Mutating a minibinder against a flavin reductase like domain-containing protein

The target is a flavin reductase like domain-containing protein from Bacilli.

Target sequence: MLYEMSKLNESDKYRLLTSCIVPRPIAWVTTIDTQGIVNAAPFSFFTGVSIEPPLVIFAVERRKGEKKDTIVNIENTKEFVINLVTEKTVKQMNETSPDYEPEIDEMQSAKLTPIRSHFVKPPSIKESPIHLECTLDQVIEIGSSPHSLVIGKVEYITVEDELIDDDRISMKDLQAVGRLGGKWYTETTSLFELDRLDWRKKEV

Starting binder sequence: MKLLDKDARVYPGPIFPIDFDYEDDRKNWVALVISIDKDGNIKKNQYGENGVKASKENIEEAYKEAEKAYKEYLKEKKKKQ

Every structure and binding outcome here is a computer prediction, and none has been measured.

Round 1. According to the prediction, R9V makes the binder far worse at holding the target. Arg9, on the binder's first strand, lies against the target's Lys121, and with valine there the model finds no reliable way to dock the two proteins. A short, branched side chain may be a poor substitute for arginine's long stem, but without a trustworthy complex we cannot see the cause. The starting design remains the parent, the best design so far and the one on which the next mutation is made.

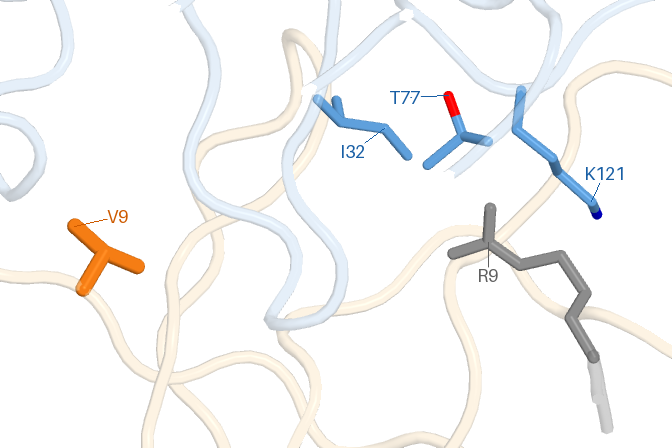
R9V laid onto the parent's pose, with the old side chain in gray, the new one in orange, and the target's Ile32, Thr77 and Lys121 in blue. Dashes in these pictures mark polar contacts in a single prediction; the discussion ignores those that don't recur across predictions.

Round 2. E49K is expected to weaken the complex greatly. Glu49 sits in a binder loop and rests on the target's Ile115, whereas the lysine variant cannot be placed with confidence. The target's Lys126 is nearby, so reversing the charge plausibly brings two positive groups together. Glu49 stays.

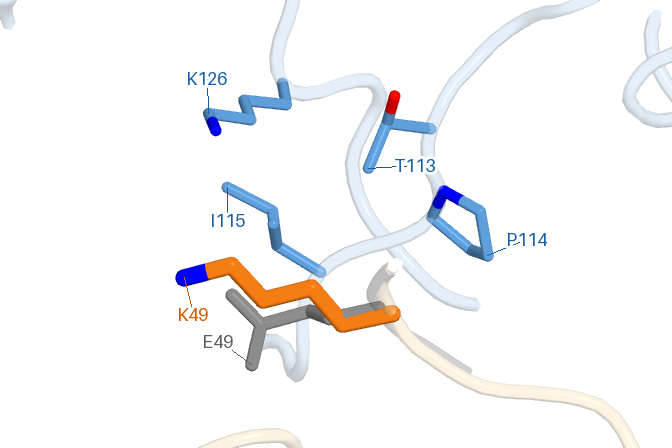
E49K, with the target's Thr113, Pro114, Ile115 and Lys126.

Round 3. Relative to the parent, G48Y makes the predicted interaction much weaker. Gly48, on the binder's fourth strand, only grazes the target's Pro114, and the tyrosine variant yields no convincing complex. There may be no room for a ring here, or the backbone may need a conformation that glycine adopts most easily. The mutation is dropped.

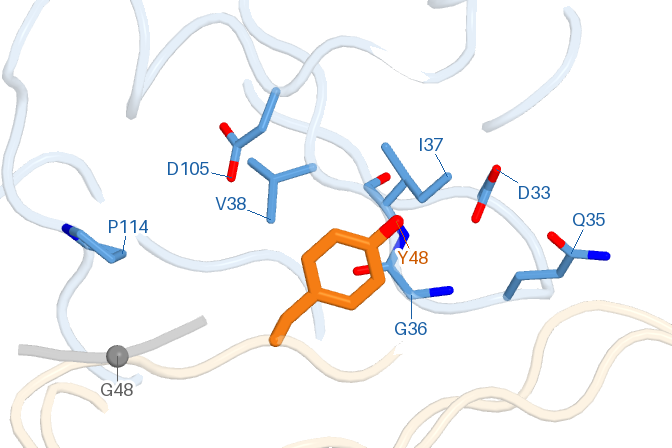
G48Y laid onto the parent's pose, with target residues including Gly36, Ile37, Val38 and Pro114.

Round 4. P14D leaves the binder's modelled hold on the target tighter than the parent's. Neither proline nor aspartate at this position on the second strand makes a lasting contact with the target. The gains appear elsewhere: the binder's Pro12, Asp19 and Lys43 now meet the target's Asn76, Lys121 and Gln35, respectively. The effect therefore looks indirect, perhaps because removing the proline lets the sheet settle more closely against the target. P14D is carried forward.

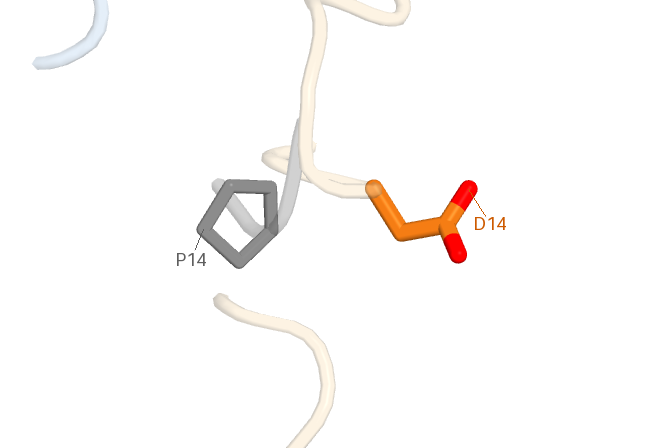
P14D, with no target residue near enough to be drawn.

Round 5. With R9N, the binder is predicted to grip the target far worse. In the current parent, Arg9 both leans on the target's Lys121 and forms a salt bridge with the target's Glu79. With asparagine, no dependable docking emerges. Asparagine is shorter, neutral and generally a poor strand former, but we cannot tell which of these properties matters, if any. The parent is unchanged.

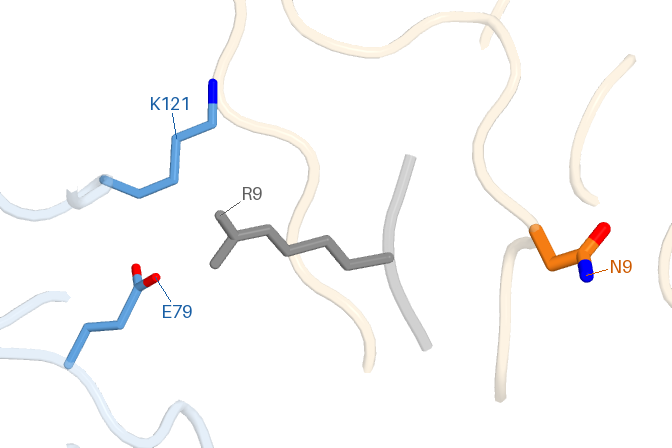
R9N laid onto the parent's pose, with the target's Glu79 and Lys121.

Round 6. In terms of computed binding, D21P is a large step backward from the parent. Asp21, on the binder's second strand, sits against the target's Arg116 and pairs its charge with both that arginine and the target's Lys121. The proline variant has no credible bound arrangement. Proline removes the negative charge and also the backbone amide hydrogen that a strand uses for pairing, and either loss could be responsible. Asp21 is retained.

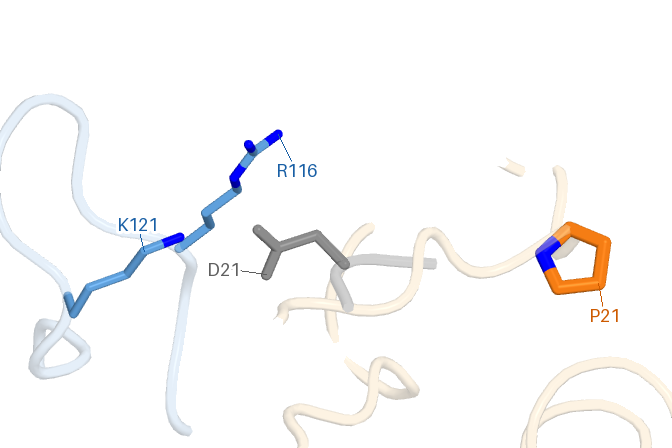
D21P laid onto the parent's pose, with the target's Arg116 and Lys121.

Round 7. According to the prediction, R9A makes the binder neither appreciably better nor worse at holding the target. Alanine gives up the salt bridge to the target's Glu79 and the contact with its Lys121, while the binder's Glu49 picks up a contact with the target's Thr113. Arginine's interactions thus seem dispensable in this parent, and their loss alone cannot account for the valine and asparagine results. The contacts do not explain why alanine is tolerated where those two are not. With no gain, the parent keeps Arg9.

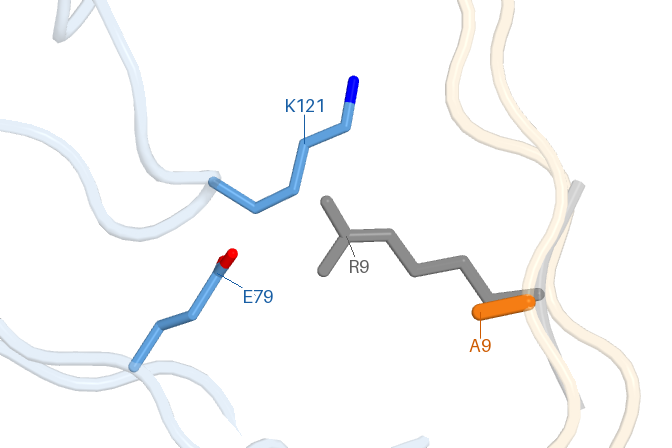
R9A, with the target's Glu79 and Lys121.

Round 8. D19F is expected to strengthen the complex. Asp19, on the binder's second strand, touches the target's Lys121 without forming a salt bridge. Phenylalanine keeps that contact and also reaches the target's Ile32, and the ring probably suits the nonpolar surface offered by the isoleucine and the lysine's hydrocarbon stem. The binder's Tyr47 also gains a hydrogen bond to the backbone of that lysine. There are apparent costs, since the binder's Arg9 comes close to the same lysine's positive charge and the binder's Asp5 loses a salt bridge with the target's Arg116. D19F joins P14D in the parent.

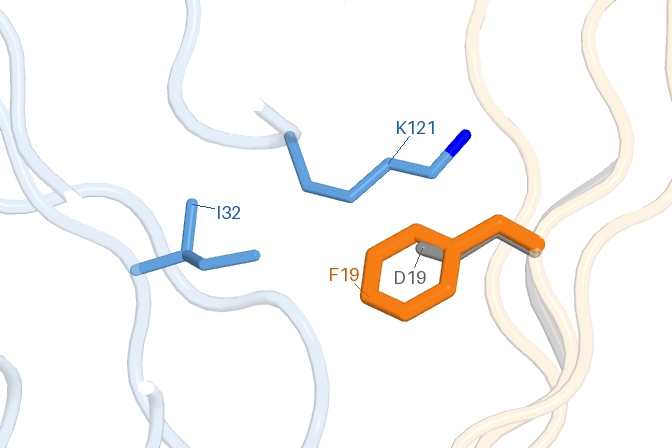
D19F, with the target's Ile32 and Lys121.

Round 9. Relative to this new parent, R9N makes the modelled interaction weaker. Arg9 reaches the target's Glu79 and Lys121, whereas asparagine only brushes the lysine. The binder's Asp5 and Asp21 both lose their salt bridges to that lysine, and its Leu4 comes away from the target's Arg116. In return, Asp5 pairs with that arginine again, and the binder's Asn45 contacts the target's Gly36 and hydrogen bonds to its backbone. Asparagine appears to disturb the neighboring charge network by more than these gains repay, and it is not kept.

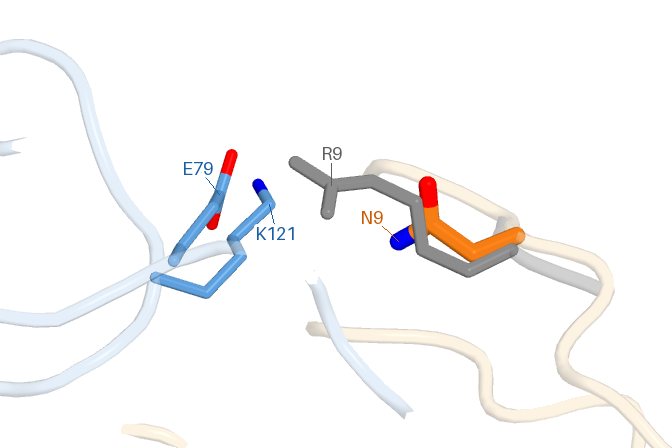
R9N, with the target's Glu79 and Lys121.

Round 10. E49M leaves the binder's predicted hold about as it was. Methionine rests on the target's Ile115 just as glutamate does, and the binder's Asp5 regains its salt bridge with the target's Arg116. This suggests that position 49 does not require a negative charge, since a neutral side chain of similar reach serves about as well. The parent keeps its glutamate.

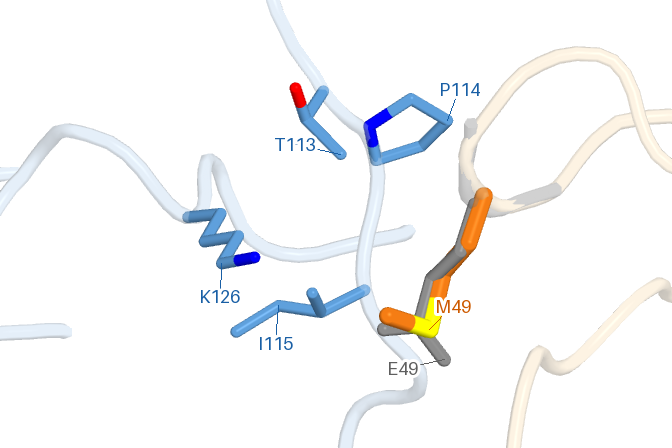
E49M, with the target's Thr113, Pro114, Ile115 and Lys126.

Round 11. With E49S, the binder is computed to grip the target much worse. Serine no longer reaches the target's Ile115 and only skims its Pro114. The binder's Trp29, Val33 and Ser35 also lose their contacts with the target's Pro123, Gly36 and Gln35, respectively, although the binder's Asn45 gains a hydrogen bond to that glycine's backbone. Taken with lysine and methionine, the likeliest reading is that position 49 needs enough length to reach the isoleucine, without a positive charge. The serine is discarded.

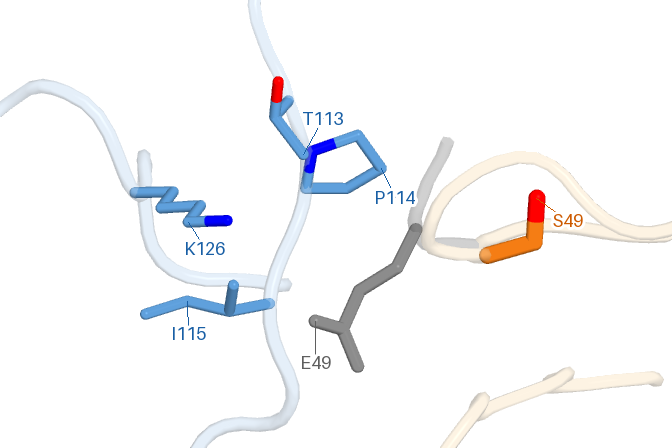
E49S, with the target's Thr113, Pro114, Ile115 and Lys126.

Round 12. For predicted binding, Y11P is a major setback compared with the parent. Tyr11, on the binder's first strand, spans the target's Thr34 and Thr77. Proline touches the target's Thr77 and Lys78 but leaves Thr34, and the binder's Lys43 loses contact with the target's Gln35. Removing the broad ring probably costs packing, and proline may distort the strand as well. Tyr11 remains.

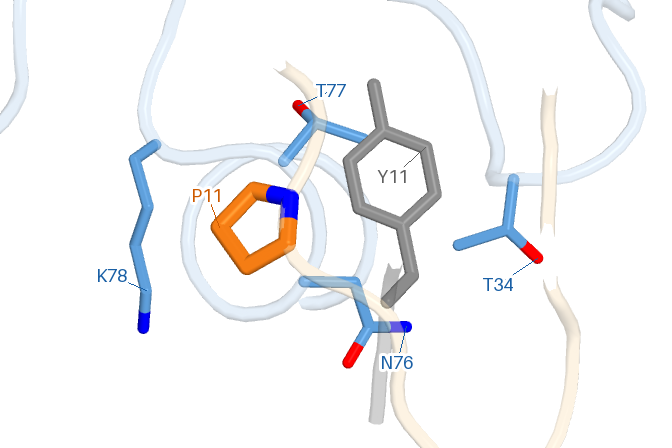
Y11P, with the target's Thr34, Asn76, Thr77 and Lys78.

Round 13. The prediction is that P17S makes the binder better at holding the target. Pro17, on the binder's second strand, makes only glancing contact with the target's Thr34, whereas serine forms a hydrogen bond to that residue's backbone. The salt bridge between the binder's Asp5 and the target's Arg116 also returns. Loops often leave backbone groups free for a partner, so a small hydrogen bond donor plausibly fits this target loop better than proline, which cannot donate. P17S is carried forward with P14D and D19F.

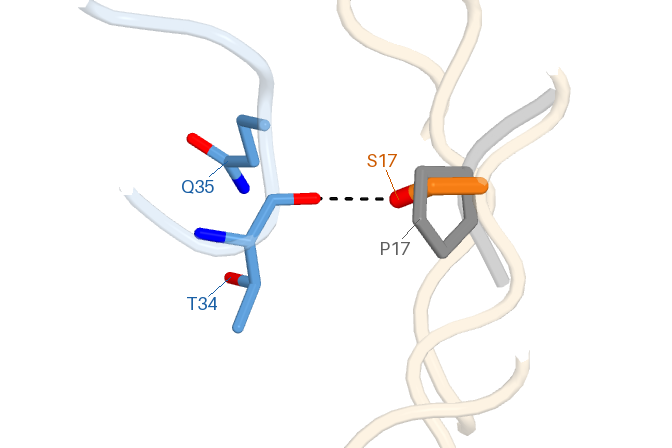
P17S, with the target's Thr34 and Gln35.

Round 14. D21W is expected to weaken the complex. Tryptophan lies against the target's Arg116 and Lys121 but cannot replace aspartate's salt bridges to them. The binder's Leu4, Trp29 and Glu49 also come away from the target's Arg116, Pro123 and Ile115, respectively, while the binder's Asn45 gains a contact with the target's Ile37. Both replacements tried at position 21 remove the charge and both fare worse, which suggests that this basic patch prefers a compact acid. The parent keeps Asp21.

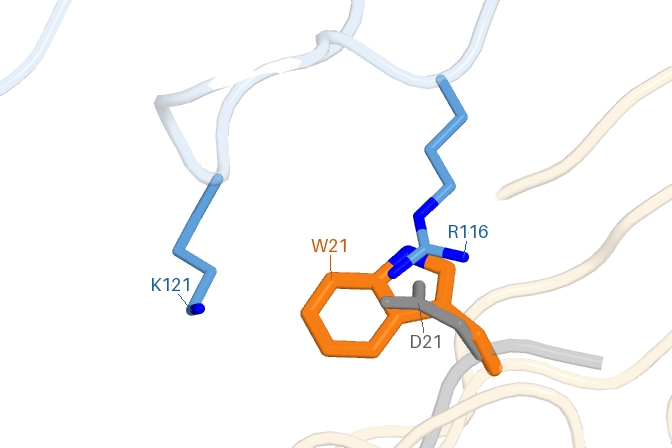
D21W, with the target's Arg116 and Lys121.

Round 15. Relative to the parent, Y11E makes the computed interaction weaker. Glutamate touches the target's Thr34 and Thr77, as tyrosine does, and the positive charge of the binder's Arg9 is no longer close to that of the target's Lys121, so the contacts alone do not explain the loss. An aromatic ring may simply cover the threonines better than a carboxylate, which is costly to take out of water. The mutation is not adopted.

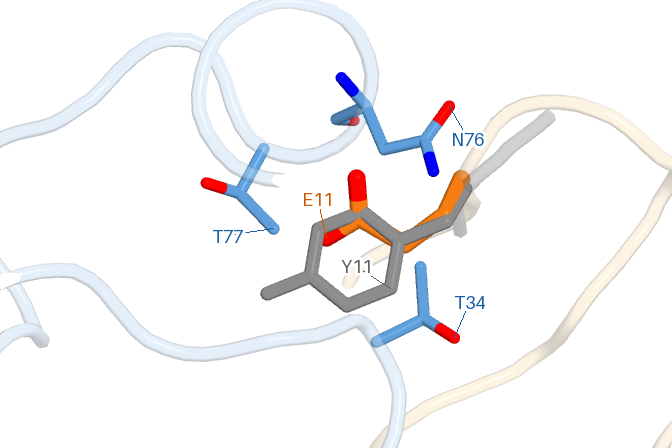
Y11E, with the target's Thr34, Asn76 and Thr77.

Round 16. V33Y leaves the modelled hold looser than the parent's. Val33, on the binder's third strand, sits against the target's Gln35 and Gly36, while tyrosine contacts the target's Ile32 and Gly36. The binder's Tyr47 loses those very same partners, along with its hydrogen bond to the backbone of the target's Lys121, so the new ring appears to crowd it out. Tyr47 now touches the target's Pro114, and the binder's Glu49 forms a salt bridge with the target's Lys126, but this does not seem to compensate. Val33 stays.

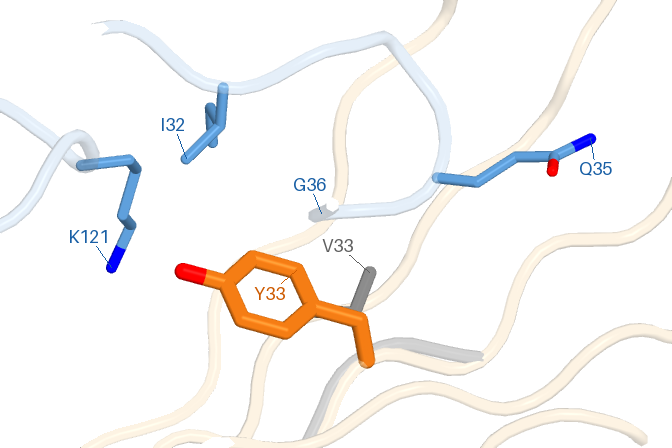
V33Y, with the target's Ile32, Gln35, Gly36 and Lys121.

The best design overall is the one from round 13. It carries P14D, P17S and D19F and is predicted to bind far better than the starting design, with a confidently modelled interface.

Final binder sequence: MKLLDKDARVYPGDIFSIFFDYEDDRKNWVALVISIDKDGNIKKNQYGENGVKASKENIEEAYKEAEKAYKEYLKEKKKKQ

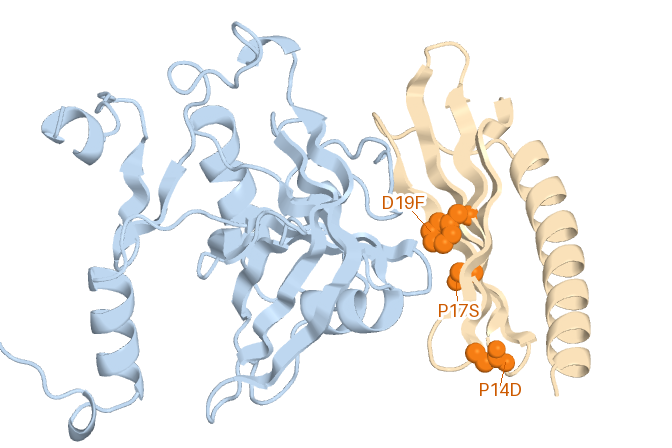
The whole final complex, with the target in pale blue, the binder in pale orange, and the side chains changed by P14D, P17S and D19F as orange spheres.

The predictions favor a binder that lays a sheet across two loop regions of the target, one around Thr34 and Gln35 and the other from Pro114 to Pro123. Aromatic residues carry much of the packing. The binder's Trp29 covers the target's Pro114, Ile115, Arg116 and Pro123, and its Tyr47 covers the target's Ile32, Gly36, Val38 and Pro123, although neither ring is tested by mutation. The rounds themselves support a ring at binder position 19, against the target's Ile32 and Lys121, and another at position 11, across the target's Thr34 and Thr77.

Around those rings, the predictions favor an aspartate at binder position 21 to pair with the target's Arg116 and Lys121, with the binder's Asp5 and Asp7 serving the same basic patch. They also favor small polar side chains facing the backbone of the target's Thr34 and Gln35, as with the binder's Ser17, Ser35 and Asn45. Binder position 49 does best with a long acidic or neutral side chain that reaches the target's Ile115, and position 9 accepts arginine or, in the one parent tested, alanine.

In the binder, the predictions argue against proline at strand positions 11, 14, 17 and 21, bulky rings at 21, 33 and 48, lysine or a short side chain at 49, glutamate at 11, and valine or asparagine at 9. Added bulk is favored where it reaches nonpolar target surface without displacing a well-placed neighbor or replacing a well-paired charge.